The surface this nanobody covers on uL23, an archaeal protein of the large ribosomal subunit, brings together the N-terminal segment, the end of a central helix and the C-terminal tail.

Target sequence: MKDYDVLINPLTTEKSVRLMESQNKLVFVVSPKSTKLEVKKAVETMFNVKVEKVNTQIQKGRKVALITLGADFSAMDIATKLGIL

Starting nanobody: QVQLQESGGGLVQAGDSLRLSCAASGRTSNIKIMGWFRQAPGKEREFVAGILVSIGGTHYADFVKGRFTISRDNVKNTVYLQMNSLKPEDTAVYYCAAARLFLAVLDVSDVDYWGQGTQVTVSS

Modelled complex:
């Protein structure tokens, strides 16, 4: 699955911002057919970062990925560069 | 196939404002970011501003310094660049751009679709 087919859009809720700040996590709506490994690869390629962990869950009928970045990378910095903060 | 059509360029004096428009048509469903680049004579094409299509998040090059604002009309599938306090240094061809990847740093090589460009000329 192509990277642009995996990541659909970031979530910018207050809860997502707290996760970025407190736990170094990005939160994305992802393709329902994507695997955790595909999500990890897509994020690492698009943002030139290391992903430590991916968790997925269903929110309001959408597959959502919580993506923990490696300690050398900042979820807040990436979100700022994308203009989502 | 995505087609981008710019409009709104022209000749203005320093301190003036212009609003550029870019209408997207075709298979736009996978477009994640739309934005603007510019190219002055003898220089490389450089990023100006970008907007996330799904949520409206924006990013600006440092030289913008609050003078330009990017926005999007979701219904018309159109992106605007409001350029205020124009300087002669802003003289360039402005290109609408669209990409299918979320980008932390926009680069010319990441752009999937380009418009034909619209000339902006700012005289002193």

On the target, the site runs from helical Y4 and D5 through L7 to a strand carrying I8, N9 and P10. It also takes in F28, helical M46 and F47, and the tail from T80 onward. Nothing here is measured in a lab: the structures are predictions, and each effect is judged from the computed interface. All changes are in the binder, numbered sequentially along its chain rather than by an antibody scheme.

## Step 1: CDR3 positions 102 and 104

We begin with F102→W/A104→K. The starting design has no reliable placement on the target, so neither old residue has known partners. The variant underperforms in silico and is dropped. Its placement is also uncertain, leaving no contacts to explain why.

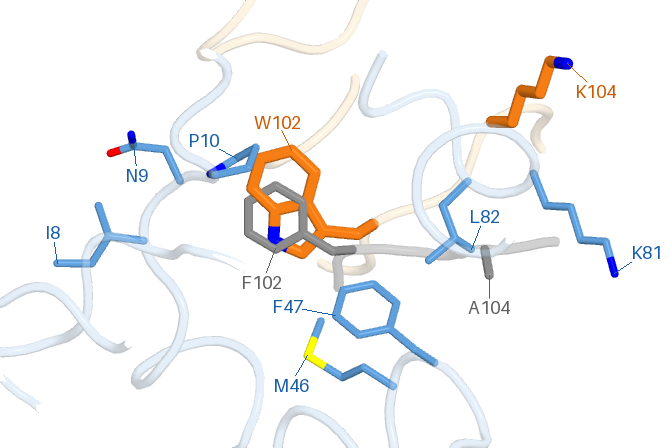
F102→W/A104→K near target P10, M46, F47 and L82, with old side chains gray, new ones orange and target residues blue. In every panel, a dashed line is a polar contact in that particular model; a bond that most other predictions lack is treated as absent in the text.

## Step 2: positions 30 and 102

N30→S/F102→W shortens a CDR1 side chain and enlarges the CDR3 ring, both without assigned contacts. It scores below the start and is set aside, with the binding mode still unresolved.

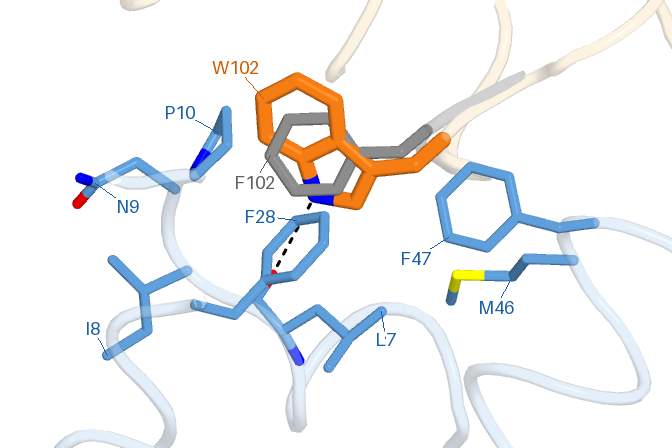
F102→W with target L7, P10, F28, M46 and F47.

## Step 3: CDR1 positions 27 and 30

R27→Y/N30→S removes a charge and trims an amide, again at residues with unknown partners. Predicted affinity is about level, no dependable pose appears, and the start remains the current lead.

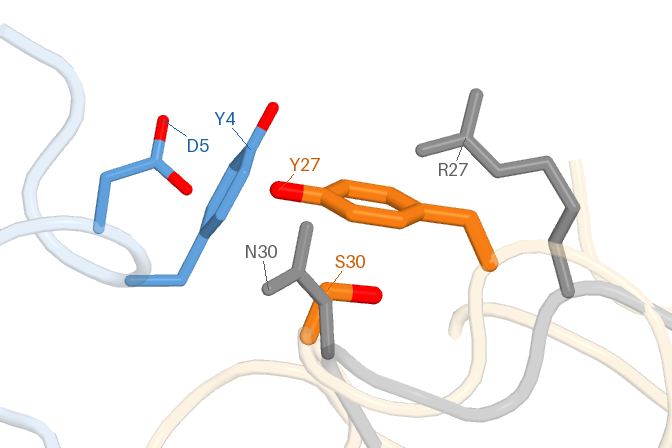
R27→Y/N30→S beside target Y4 and D5.

## Step 4: positions 27 and 102

R27→Y/F102→W puts large aromatics at both of these unplaced positions. The pair is predicted to weaken binding and is not kept. Every variant with W102 so far has lost ground, suggesting it suits this background poorly, though the models are too uncertain to say why.

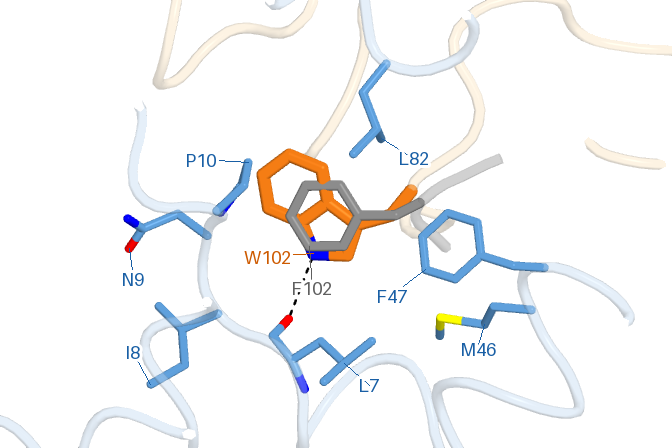
F102→W near target L7, P10, M46, F47 and L82.

## Step 5: CDR3 positions 102 and 103

F102→D/L103→Y makes two greasy residues, their partners still undefined, more polar. Predicted affinity falls, so the start stays. Losing hydrophobic surface may be the cost, but there is no trustworthy pose to check this against.

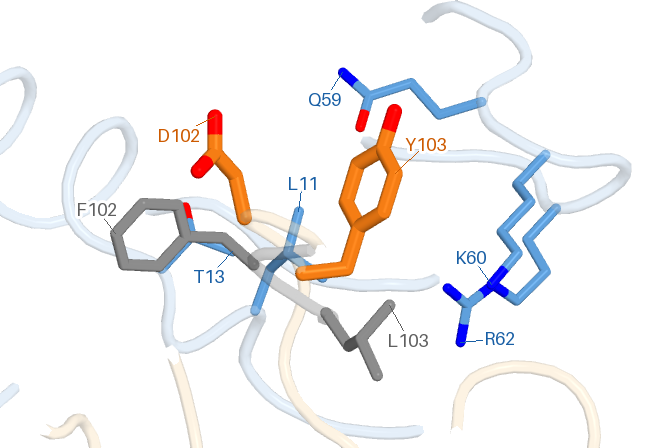
F102→D/L103→Y with target L11, T13, Q59, K60 and R62, the old binder superimposed on the new pose.

## Step 6: positions 55 and 103

I55→P/L103→A stiffens CDR2 and trims CDR3, at residues that cannot yet be placed. The variant outperforms the start in silico and becomes the current lead.

Now there is a credible pose. P55 rests against target P10 and I84, while A103 has no consistent partner. Proline may preorganize its loop, or removing the leucine may let CDR3 settle; the pair cannot separate these possibilities.

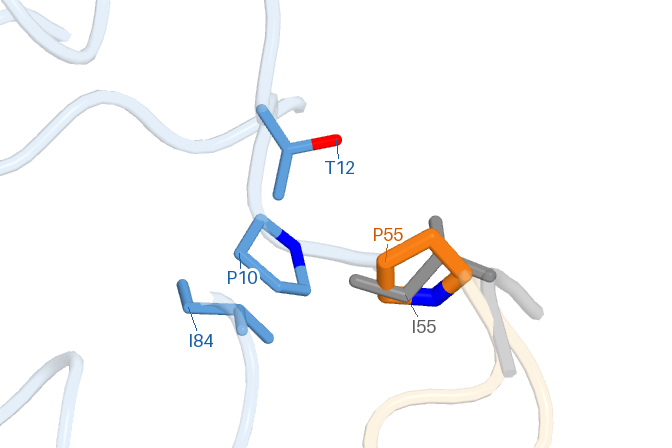
I55→P among target P10, T12 and I84.

## Step 7: positions 57 and 104

In G57→N/A104→K, the glycine only grazes target G83 and the alanine has no regular contact. The changes are predicted to stabilize the complex, and both are carried forward.

N57 hydrogen-bonds to the backbone of target G83, and K104 lies against the same residue. Glycine leaves its main chain accessible, which plausibly suits an amide partner. Binder K32 also gains a hydrogen bond to the backbone of target I8, while binder L52 and L101 lose contact with target L82 and M46, respectively.

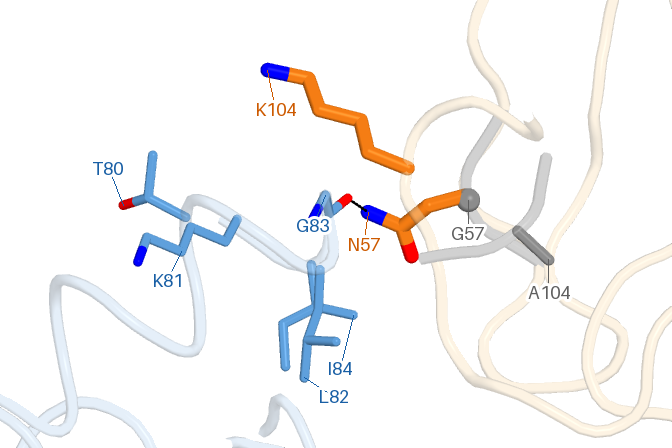
G57→N/A104→K along target T80 to I84, with the old binder overlaid on the new pose.

## Step 8: CDR3 positions 100 and 102

R100→H/F102→A alters an arginine that leans on and hydrogen-bonds to target Y4, and a ring that touches target N9, P10, F28, M46 and F47. Predicted affinity falls sharply, the pose becomes unreliable, and the lead stands. Alanine probably leaves the hydrophobic patch uncovered, and histidine may not reach the tyrosine.

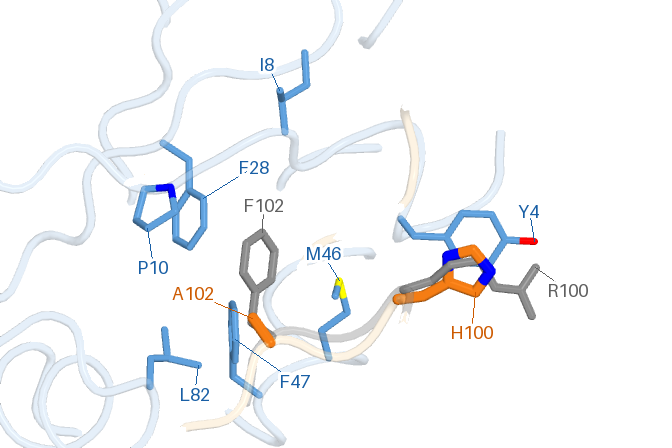
R100→H/F102→A with target Y4, P10, F28, M46 and F47, the variant overlaid on the earlier pose.

## Step 9: positions 55 and 104

P55→I/K104→Q restores isoleucine where proline meets target P10 and I84, and neutralizes the lysine at target G83. It scores far below the current lead and is discarded. The pose is uncertain again despite A103, hinting that proline mattered in step 6, although the lysine is gone too.

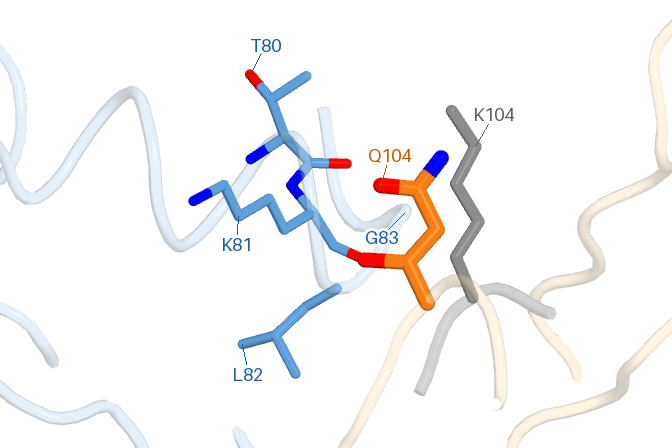
K104→Q beside target T80, K81, L82 and G83.

## Step 10: positions 55 and 104 again

P55→L/K104→R replaces the same two residues, with the same contacts, while keeping the positive charge. This is predicted to weaken binding greatly, and neither change is kept.

L55 still touches target P10 and I84, but R104 merely brushes target K81. Proline may contribute loop shape more than contact, and charge alone may not substitute for lysine's fit.

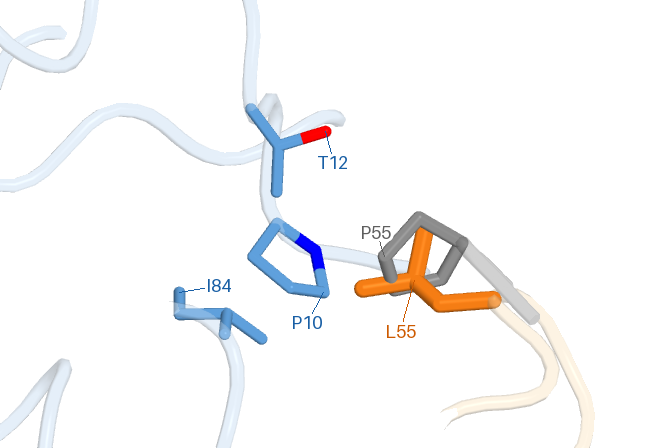
P55→L among target P10, T12 and I84.

## Step 11: positions 54 and 100

S54→Y/R100→L changes the serine against target N9 and the arginine bonded to target Y4. The variant underperforms badly in silico, loses its defined pose and is dropped. Leucine cannot supply that side-chain hydrogen bond, and tyrosine may crowd the strand; either could be responsible.

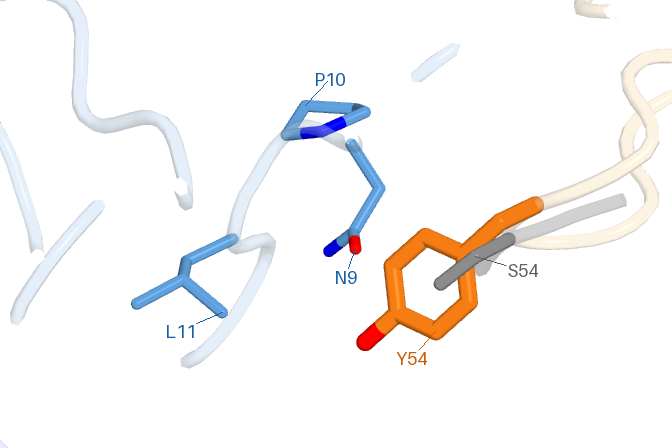
S54→Y next to target N9, P10 and L11.

## Step 12: positions 54 and 104

S54→T/K104→A adds a methyl group beside target N9 and cuts back the lysine on target G83. Predicted affinity falls, so the lead is unchanged. T54 keeps its contact, whereas A104 touches target K81 instead. That points tentatively to the lysine as the loss.

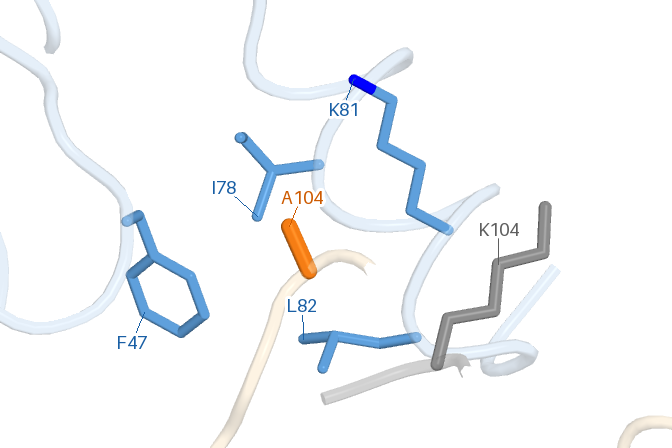
K104→A near target F47, I78, K81 and L82, with the old binder superimposed on the new pose.

## Step 13: positions 30 and 102

N30→Q/F102→L lengthens an asparagine that touches target Y4 and hydrogen-bonds to target D5, and replaces the ring on the hydrophobic patch. The pair is predicted to destabilize the complex severely and is rejected. With no reliable pose left, I can only infer that leucine covers too little or glutamine fits poorly.

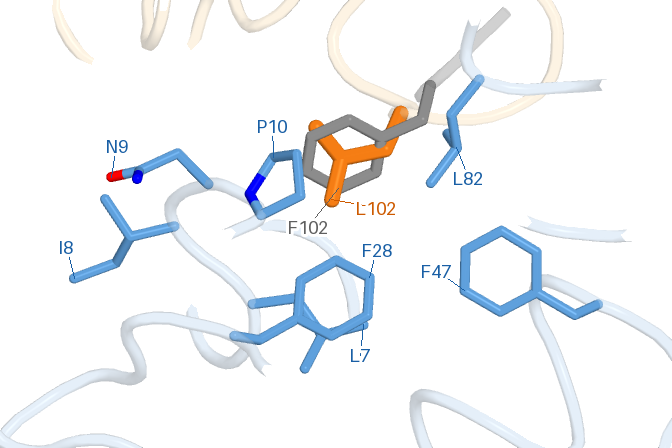
F102→L with target L7, P10, F28, F47 and L82.

## Step 14: positions 55 and 102

P55→Y/F102→L changes the proline on target P10 and I84 along with that same phenylalanine. It scores well below the current lead, cannot be placed with confidence and is not retained. Both leucine variants fare poorly, consistent with a need for an aromatic at 102, though neither isolates it.

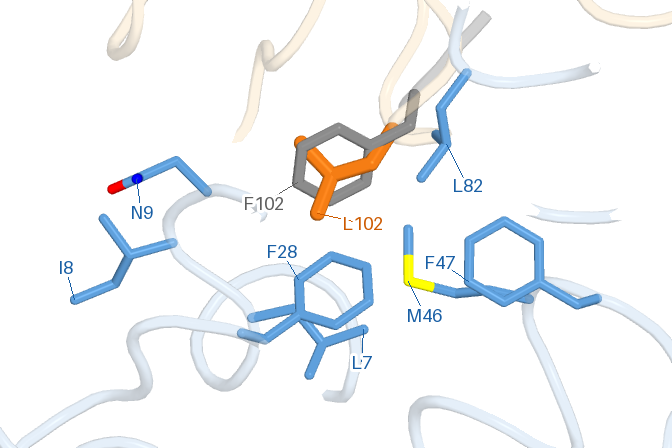
F102→L near target L7, F28, M46, F47 and L82.

## Step 15: positions 30 and 102

N30→S/F102→W repeats step 2 in the current lead, where N30 meets target Y4 and D5, and F102 meets target N9, P10, F28, M46 and F47. Predicted affinity rises sharply, and this becomes the new lead.

S30 stays against target Y4 but gives up the D5 bond. W102 leaves target N9, keeps the other partners and adds L7, L82 and I84, so the larger indole seems to bridge the N-terminal segment and the tail. Binder A103 gains a main-chain hydrogen bond with target L82, K104 reaches target T80, and L52 meets target I84, while P55 loses target P10.

The same pair hurt the starting design. Tryptophan probably pays off only once the surrounding loops are seated, although serine may share the credit.

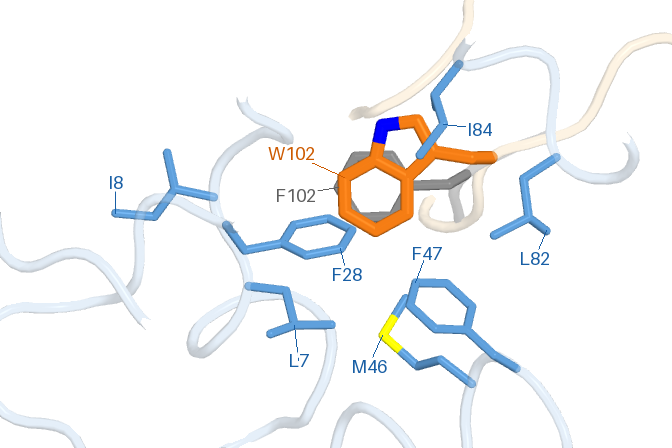
F102→W among target L7, F28, M46, F47, L82 and I84.

## Step 16: positions 27 and 101

R27→Y/L101→R replaces an arginine with no lasting contact and a leucine that skims target M46. The variant scores about level with the current lead, which stays. Y27 lies against target D5 and hydrogen-bonds to it, while R101 remains marginal at M46. Both positions look peripheral.

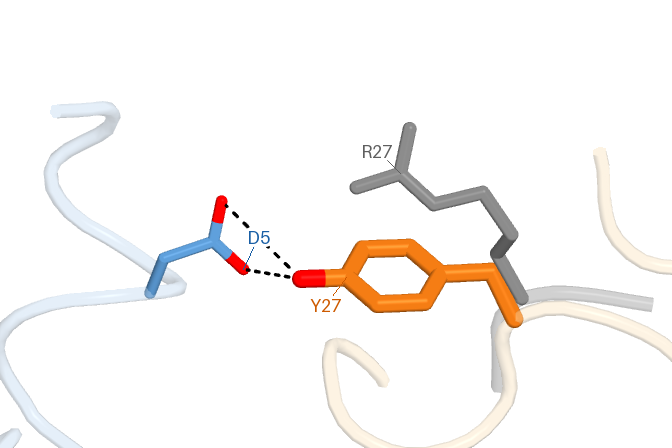
R27→Y beside target D5.

## Step 17: CDR1 positions 27 and 33

R27→Y/I33→T changes two residues that do not consistently engage the target. Predicted binding is essentially unchanged, and neither is adopted. Y27 again bonds to target D5, T33 finds no regular partner, and binder K104 loses its packing against target T80. An exposed hydrogen bond may gain little over bonding to water.

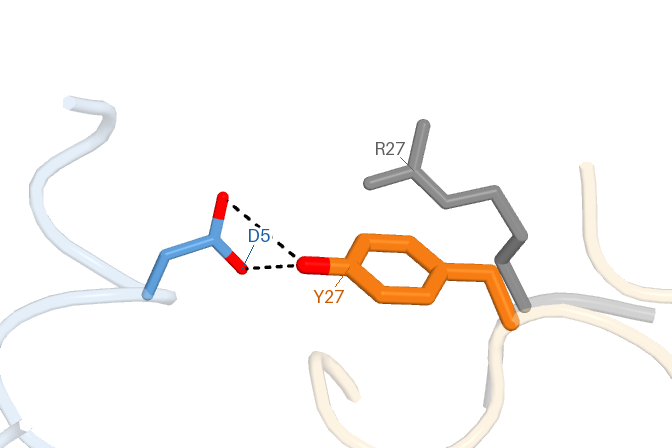
R27→Y with target D5.

## Step 18: CDR2 positions 52 and 54

L52→Y/S54→Y enlarges the leucine on target G83 and I84 and the serine on target N9. The design underperforms by a wide margin in silico, so the lead holds. As in the other Y54 variant, the pose becomes doubtful, suggesting little room for rings here.

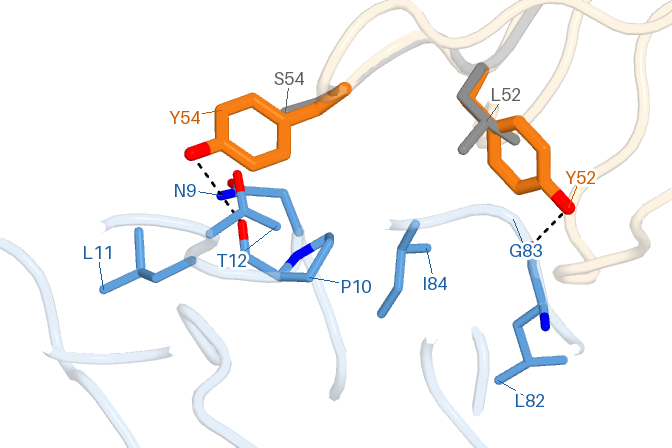
L52→Y/S54→Y with target N9 to T12 and L82 to I84.

## Step 19: CDR3 positions 102 and 104

W102→F/K104→L shrinks the ring spanning the hydrophobic patch and replaces a lysine that touches target T80 and G83 and hydrogen-bonds to the T80 backbone. This is predicted to weaken binding substantially and is not kept.

F102 retains the tryptophan's partners except target I84, and L104 shifts to target K81 and L82 without the hydrogen bond. Binder A103 loses its bond to target L82, and L52 leaves target I84. New contacts from binder N57 to target I84 and L101 to target M46 apparently cannot compensate for the looser hold on the tail.

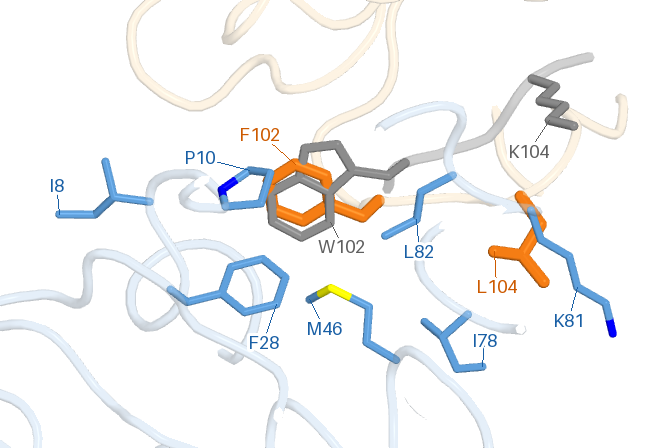
W102→F/K104→L with target P10, F28, M46, K81 and L82.

## What the target asks of a binder

The best design overall comes from step 15 and carries N30→S/I55→P/G57→N/F102→W/L103→A/A104→K. It scores far above the start, with a confidently predicted interface.

Final nanobody: QVQLQESGGGLVQAGDSLRLSCAASGRTSSIKIMGWFRQAPGKEREFVAGILVSPGNTHYADFVKGRFTISRDNVKNTVYLQMNSLKPEDTAVYYCAAARLWAKVLDVSDVDYWGQGTQVTVSS

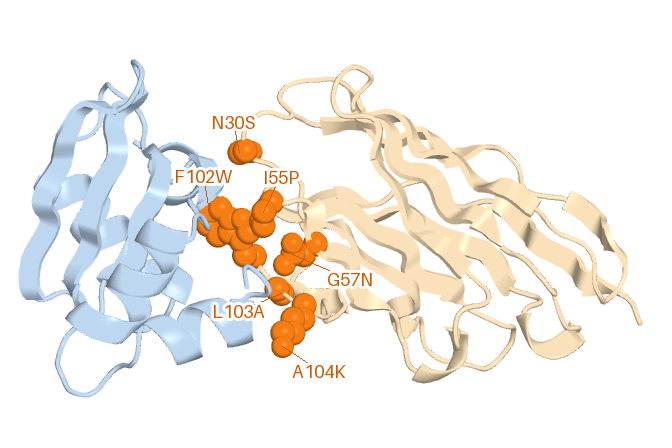
The whole final complex, target pale blue and binder pale orange, with side chains that differ from the start as orange spheres.

The predictions favor a large aromatic at binder position 102, with tryptophan covering target L7, P10, F28, M46, F47, L82 and I84 once the loops are seated. Around it, they favor polar groups that meet the target's backbone: binder K32 to Y4, L7 and I8, N57 to G83, K104 to T80, and the main chain of A103 to L82. Binder R100 and S30 sit against target Y4, the arginine adding a hydrogen bond.

In CDR2, the models prefer proline at 55 and a small residue at 54, with binder L52 and H59 against the target's tail. Binder positions 27, 33 and 101 appear tolerant but offer no clear gain. Since every change came paired, individual preferences remain inferences, but the predictions argue against a nonaromatic residue at 102, bulky rings at 52 and 54, and replacing P55, R100 or K104.